Changes to a helical minibinder against a nucleotidyltransferase domain

The surface covered by the binder is a patch of mixed character on the nucleotidyltransferase domain-containing protein from Eubacteriales: a cluster of acidic side chains lies beside greasy ones, with a basic residue towards one edge. In enzymes of this family, clustered acidic residues typically hold the metal ions used in catalysis. Whether each change strengthened, weakened or preserved binding was judged by computation, and the structures were modelled too; nothing was measured.

Target sequence: MINWRLKMSLEDVDLEAGILSDLQKLAAKFHLKELIIFGSRADGTASDVSDVDLAVKGYGSPMVRADFEEAVKNLPVLLMFDIVDYDSILVSDVLRKEIDEKGILLYQNTF

Starting binder sequence: PSEIEINKAIMEALAPIIAIYADLFLSAQASGSPDKNGHLHTLKDLVKAYLKAKEGLEEAEEEERRNQ

Predicted structure:
Amino acid sequence: MINWRLKMSLEDVDLEAGILSDLQKLAAKFHLKELIIFGSRADGTASDVSDVDLAVKGYGSPMVRADFEEAVKNLPVLLMFDIVDYDSILVSDVLRKEIDEKGILLYQNTF
Amino acid sequence: PSEIEINKAIMEALAPIIAIYADLFLSAQASGSPDKNGHLHTLKDLVKAYLKAKEGLEEAEEEERRNQ
Repeated sequence: MINWRLKMSLEDVDLEAGILSDLQKLAAKFHLKELIIFGSRADGTASDVSDVDLAVKGYGSPMVRADFEEAVKNLPVLLMFDIVDYDSILVSDVLRKEIDEKGILLYQNTF
Repeated sequence: PSEIEINKAIMEALAPIIAIYADLFLSAQASGSPDKNGHLHTLKDLVKAYLKAKEGLEEAEEEERRNQ
């Protein structure tokens, strides 16, 4: 029996476990507050060539943002990562709500 | 035109287009349309362009303050 409440868990992310682990390690290394996956890989509508849509809460500085994004770009995978800074997207309530309501939390800093 | 004026003009032009694609995305989402993900992609690109212009404006305003 499938529990529909688990649809919003890491099991529902359409991304290889090794890549998920690498993203979680990078988020921890750069002390991000949260890393969230959203879009087609979070809602089950992705193809193999779909972008990986990520939102970050709590970069802390523009330097951390640049370094984190470069590190993600350099992962040894044939995927395109599209990263948005959640703290700066307040211009679009719709995009923010898509992340808030349909996003899946990959990493959260507990401090 | 100044860098302040250029970046303000870009933001003013993008704001209504962002609203259009937000509405297109919501409509496609509600109807189960296959266009939903394309509209989300466009919406993200427009928001990023808006934010780039906003950063440019902030930098230009800071430079103007330093020169006063």

On the target, the acidic cluster comprises Asp51, Asp53 and Asp82, with Asp43 nearby. Phe38, Val84, Ile89, Leu90, Val91, Val94 and Leu95 supply nonpolar surface, and Arg65 is the basic residue. The 68-residue binder met this patch with two helices. On its first helix, Ala22, Phe25 and Leu26 lay against target Val94, while Gln29 hydrogen-bonded to Glu98. On its second, Lys36 paired with Asp43, Lys44 with Asp53 and Asp82, Lys48 with Asp82, and Glu55 with Arg65. Each variant below was built from the incumbent, the best design at that point, and compared with it.

The first variant carried K44E + E55D, both on the second helix. Predicted binding was reduced, and the starting design remained the incumbent. Lys44 had formed salt bridges with target Asp53 and Asp82 and touched Phe38 and Leu95; Glu55 had paired with Arg65. Neither new side chain could be placed reliably. A negative charge at 44 would probably be repelled by the two aspartates, though the contribution of E55D cannot be separated.

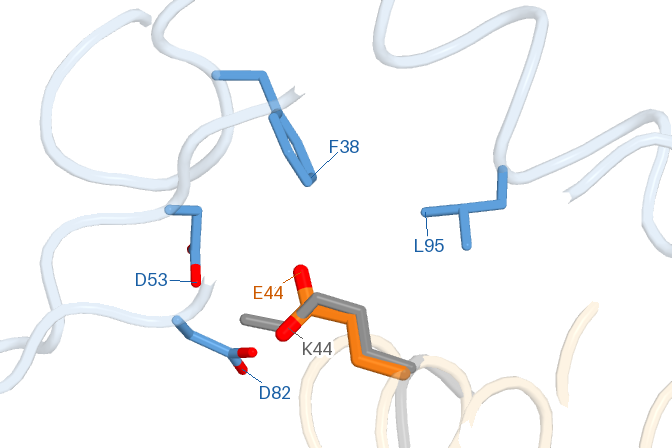
K44E laid onto the earlier design's pose, near target Phe38, Asp53, Asp82 and Leu95, with the old side chain in gray, the new one in orange and the target's residues in blue. These views use one predicted model apiece and draw its polar contacts as dashes; the discussion ignores those that don't recur across predictions.

The next variant had K44L alone. It was predicted to stabilize the complex and became the incumbent. The leucine gave up both salt bridges but kept its contacts with target Phe38 and Leu95. A plausible reading is that a nonpolar side chain suits these two nonpolar neighbours better than a charged one does.

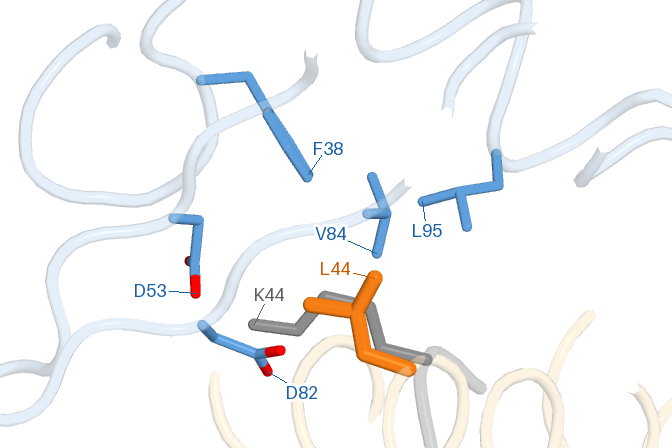
K44L beside target Phe38, Asp53, Asp82, Val84 and Leu95.

K36N + N37Q altered two neighbouring residues near the start of the second helix. Predicted affinity fell sharply, and the changes were dropped. Lys36 had paired with target Asp43, while Asn37 had rested on Ser40 and hydrogen-bonded to Thr45. The model gave no trustworthy position for either replacement. Losing the positive charge opposite Asp43 may have contributed, but the two changes were not tested apart.

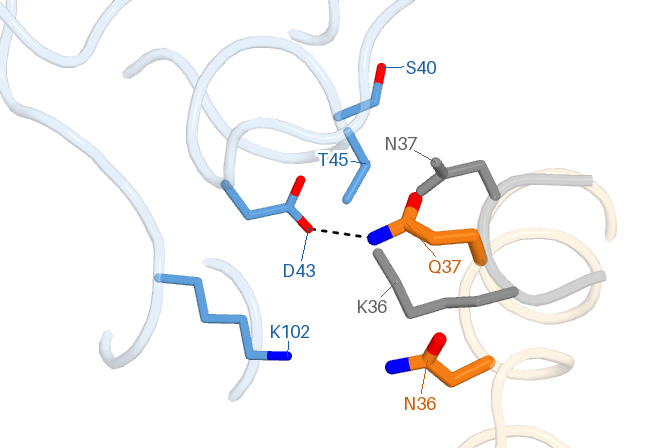
K36N and N37Q near target Ser40, Asp43, Thr45 and Lys102.

N37W + Y50E came next, again on the second helix. The result was a predicted gain, and both changes were carried forward. Trp37 kept the hydrogen bond to target Thr45 and reached across Gly39, Ser40 and Asp43, more surface than asparagine had covered. Tyr50 had made no lasting contact, whereas Glu50 lay against Leu90. The larger aromatic side chain at 37 may account for some of the gain, but the pair was tested only together.

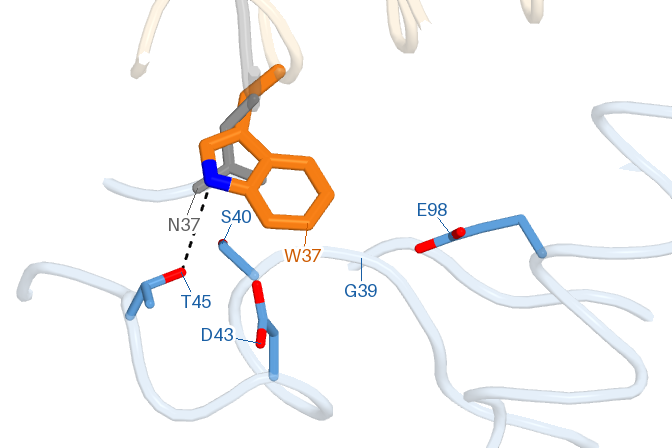
N37W near target Gly39, Ser40, Asp43, Thr45 and Glu98.

A22G removed a methyl group from the first helix where it faced target Val94. Predicted binding was improved, and Gly22 entered the incumbent. The glycine made only marginal contact with Val94, while binder Ile18 gained a contact with Ser92 and Lys36 lost its salt bridge with Asp43. The smaller residue may have let the helix sit differently, but the contacts alone do not settle the matter.

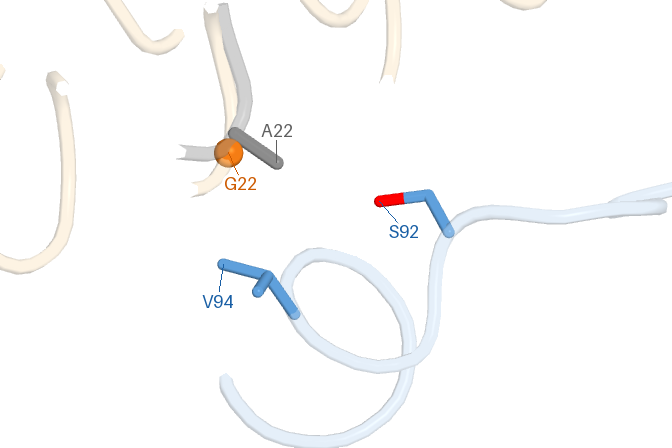
A22G near target Ser92 and Val94.

In the variant F25N, a polar side chain replaced an aromatic one on the first helix. The change was predicted to destabilize the complex severely, and Phe25 was kept. Phe25 had covered target Val94 and Glu98; Asn25 had no dependable modelled position. Asparagine is smaller and polar, so it probably cannot replace the nonpolar contact with Val94.

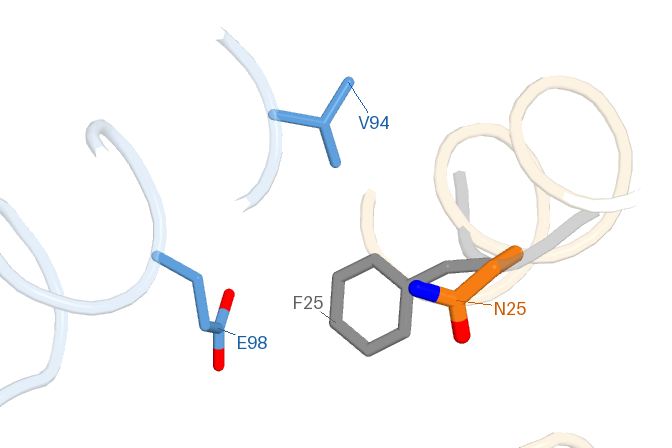
F25N laid onto the earlier design's pose, near target Val94 and Glu98.

K54M exchanged a charged side chain for a nonpolar one late in the second helix. It brought a large predicted loss, and the incumbent stood. Lys54 had lain along target Leu90, and the model was unsure where Met54 would go. The contacts do not explain this result, since methionine would ordinarily be expected to tolerate a leucine neighbour.

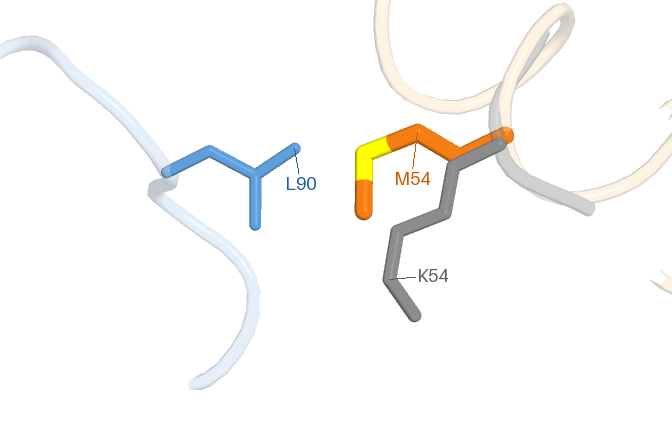
K54M laid onto the earlier design's pose, near target Leu90.

E55A shortened and neutralized a side chain near target Arg65. Predicted affinity fell by a wide margin, so Glu55 stayed. The glutamate's salt bridge with Arg65 disappeared, and Ala55 made no lasting contact in its place; binder Ile18 also lost its contact with Ser92. The missing negative charge opposite an arginine is the likeliest reason.

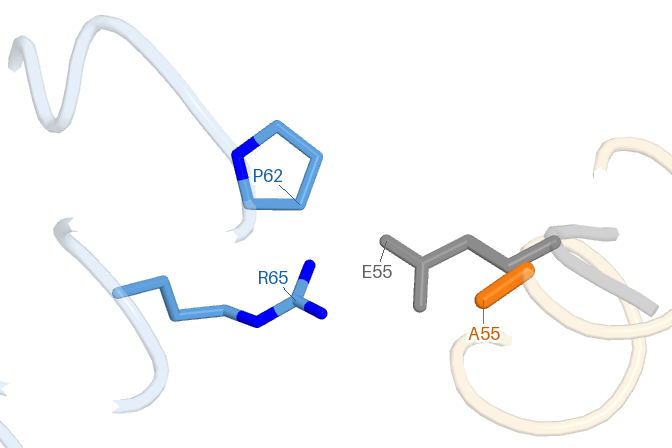
E55A near target Pro62 and Arg65.

Q29V + L43K changed one residue on each helix. The pair was predicted to diminish binding greatly, and neither change was retained. Gln29 had hydrogen-bonded to target Glu98, which valine's side chain cannot do, and Leu43 had touched Leu95, where lysine brings a charge. Either mismatch could have contributed; neither new side chain was placed with confidence, and their effects cannot be divided.

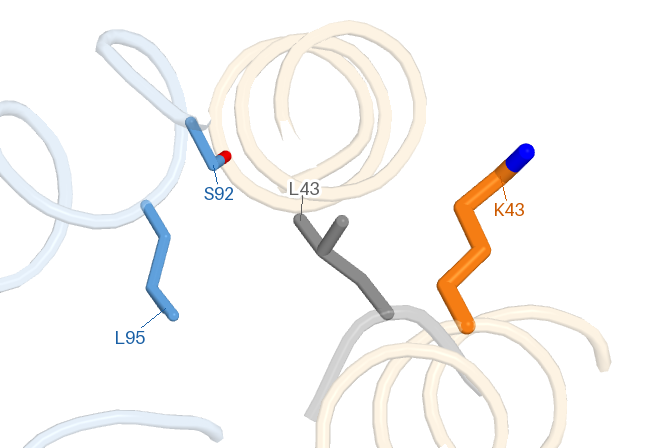
L43K laid onto the earlier design's pose, near target Ser92 and Leu95.

L40K put a positive charge on the second helix where leucine met target Phe38. Predicted binding was greatly reduced, and Leu40 remained. No reliable pose emerged for the lysine. A charged side chain is probably a poor substitute for a nonpolar one against phenylalanine.

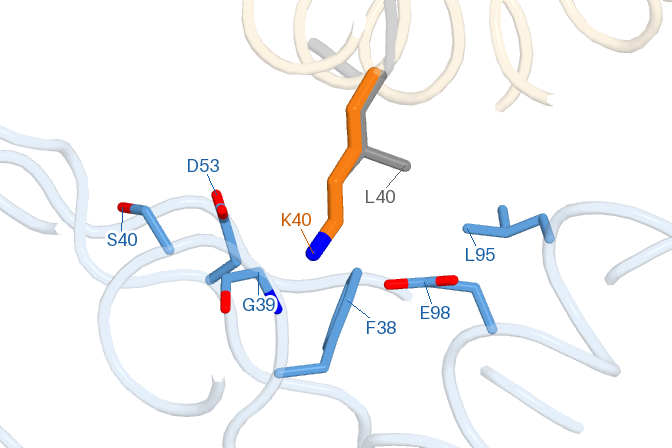
L40K laid onto the earlier design's pose, near target Phe38, Gly39, Ser40, Asp53, Leu95 and Glu98.

L40R tested the other common basic side chain at the same position. It, too, was predicted to destabilize the complex strongly, and the incumbent was unchanged. The contact between Leu40 and target Phe38 was again replaced by a side chain of uncertain position. With lysine and arginine giving the same result, positive charge itself seems unsuited to this spot.

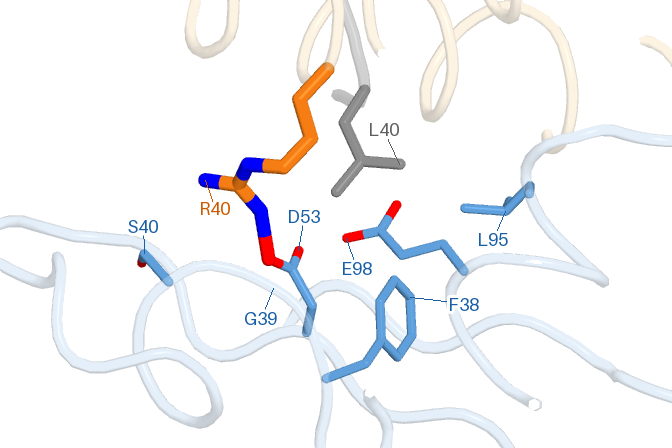
L40R near target Phe38, Gly39, Ser40, Asp53, Leu95 and Glu98.

D23N + L51A combined a change on the first helix with one on the second. The pair was predicted to boost binding, and both were carried forward. Residue 23 touched nothing lasting on the target before or after. Leu51 had rested on target Arg65 and Ser88, whereas Ala51 only grazed Ser88. Elsewhere, Lys36 regained its salt bridge with Asp43, Val47 met Ile89 and Lys48 met Val84. The smaller residue at 51 may have eased a closer fit nearby, but the share of each change is unknown.

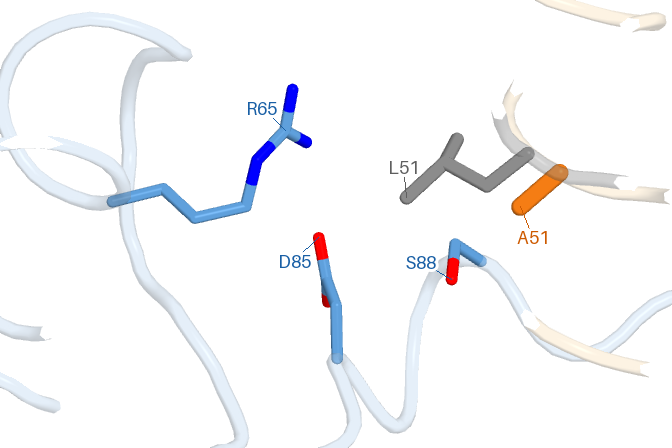
L51A near target Arg65, Asp85 and Ser88.

L26I + L44R followed, one change per helix. Predicted affinity dropped steeply, and both leucines were kept. Ile26 still touched target Val94. Arg44 formed salt bridges with Asp51, Asp53 and Asp82 but lost the contacts Leu44 had made with Phe38 and Leu95. The new charge pairs apparently did not repay the lost nonpolar contact, although L26I may also have played a part.

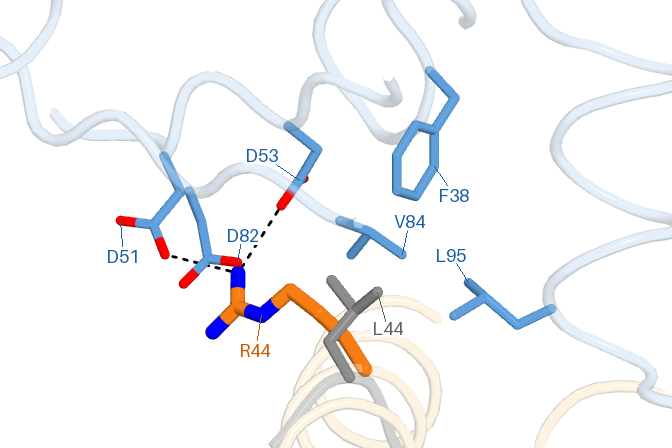
L44R near target Phe38, Asp51, Asp53, Asp82, Val84 and Leu95.

K36A + E50K altered two charged positions on the second helix. A large predicted loss followed, and the incumbent held. Ala36 could not keep the salt bridge with target Asp43, and Lys50 left the contacts that Glu50 had made with Leu90 and Val91. Binder Ile18 also came away from Val91 and Ser92. Loss of the charge pair at 36 is a reasonable partial explanation, but the two changes were inseparable here.

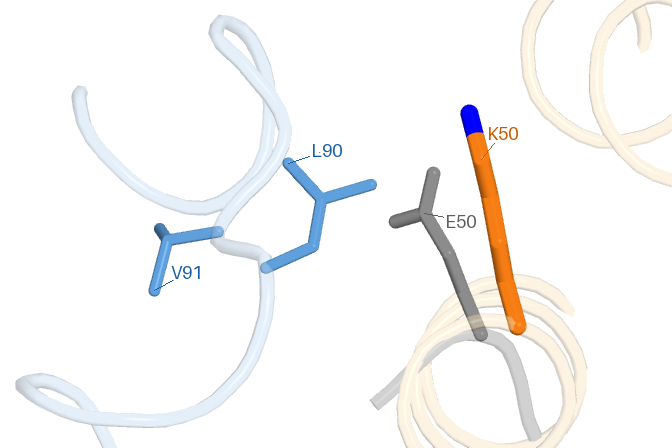
E50K near target Leu90 and Val91.

V47W placed a bulky aromatic side chain in the middle of the second helix. It was predicted to weaken the complex markedly, and Val47 was retained. Trp47 touched target Val84, Asp85, Ser88 and Ile89, more residues than valine had, but the contact with Leu95 was gone. Ile18, Leu44 and Lys48 each lost a contact as well. Tryptophan is probably too large here, displacing its neighbours.

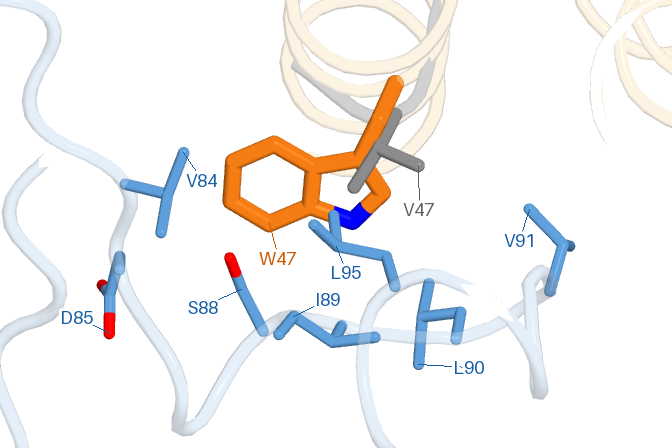
V47W near target Val84, Asp85, Ser88, Ile89, Leu90, Val91 and Leu95.

M11F + L44V enlarged a side chain on the first helix and trimmed one on the second. Predicted binding was reduced, though less drastically than with V47W, and neither change was adopted. Phe11 gained a firmer contact with target Leu90. Val44 kept Phe38 and Leu95 but lost Val84, and the Lys36 salt bridge with Asp43 vanished. Valine may be slightly too short at 44, with the caveat that M11F came along.

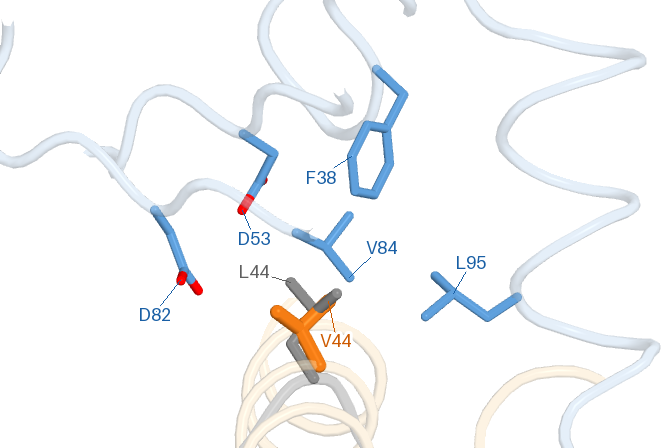
L44V near target Phe38, Asp53, Asp82, Val84 and Leu95.

L26Y + L44F introduced an aromatic side chain on each helix. Predicted affinity fell heavily, and the incumbent was kept. Tyr26 still met target Val94, and Phe44 touched Phe38, Asp53, Asp82, Ile83, Val84 and Leu95, more than leucine had. Lys48 lost its contact with Val84. More contact did not mean better predicted binding; excess bulk is one possible cause, at either position.

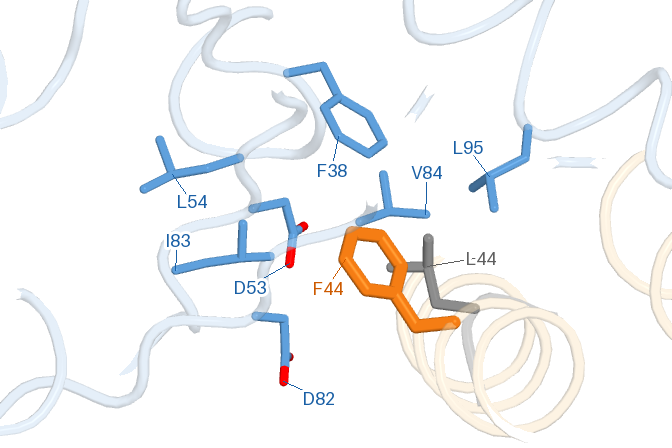
L44F near target Phe38, Asp53, Leu54, Asp82, Ile83, Val84 and Leu95.

L44K returned the starting residue to position 44, now surrounded by the other accepted changes. It was predicted to diminish binding greatly, so Leu44 stayed. Lys44 recovered its salt bridges with target Asp53 and Asp82 and still touched Phe38, Val84 and Leu95. Meanwhile binder His41 lost its contact with Asp51 and its hydrogen bond to Asp53. As with K44L, the comparison suggests that a nonpolar side chain fits better here than a charged one.

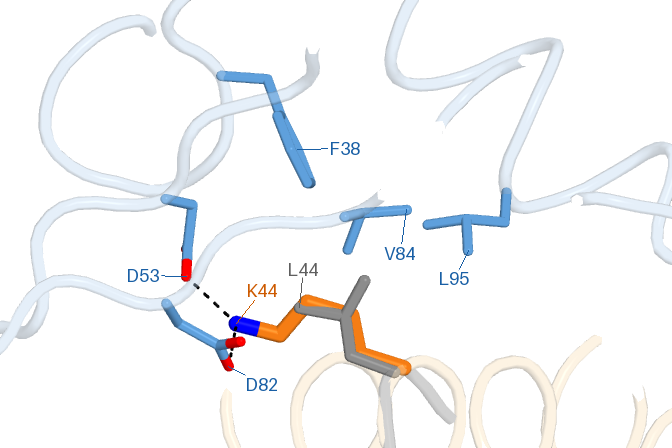
L44K near target Phe38, Asp53, Asp82, Val84 and Leu95.

The overall best design was therefore the incumbent carrying A22G, D23N, N37W, K44L, Y50E and L51A, with a large predicted gain over the starting design.

Final binder sequence: PSEIEINKAIMEALAPIIAIYGNLFLSAQASGSPDKWGHLHTLLDLVKAEAKAKEGLEEAEEEERRNQ

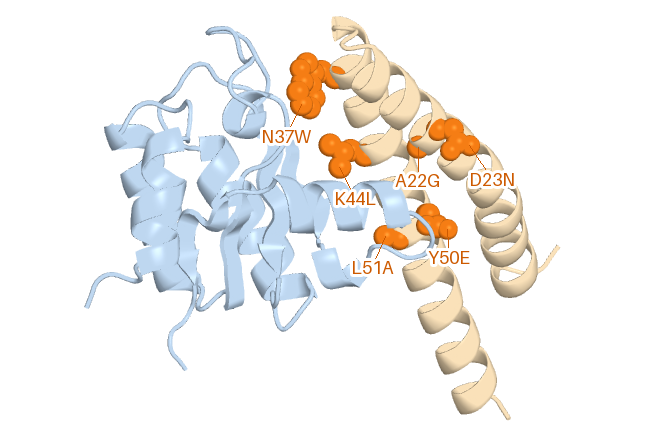
The whole final complex, with the target in pale blue, the binder in pale orange and the side chains that differ from the start as orange spheres.

Taken together, the predictions favor a binder whose second helix sets nonpolar side chains between well-placed charges. Leucine at 44 suits target Phe38, Val84 and Leu95: lysine was disfavored in two separate comparisons, while glutamate, arginine, valine and phenylalanine fared worse only alongside other changes. Leucine at 40 should stay nonpolar against Phe38, and valine at 47 should not become tryptophan. On the first helix, phenylalanine at 25 covers Val94, and glycine is favored over alanine at 22.

Among the charged positions, glutamate at 55 answers Arg65, and its loss alone was costly in the predictions. Lysine at 36 opposite Asp43 looks useful, but it was replaced only in combination, and its salt bridge was absent from one improved model. Lysine at 54 is also favored over methionine, for reasons the contacts leave open. Tryptophan at 37, glutamate at 50 and alanine at 51 belong to favored pairs, so their separate worth is unproven, as is the need for glutamine at 29 and leucine at 43. The main things to avoid are charge against Phe38, excess bulk at 47, and the assumption that extra contacts or salt bridges with the acidic cluster will by themselves improve predicted binding.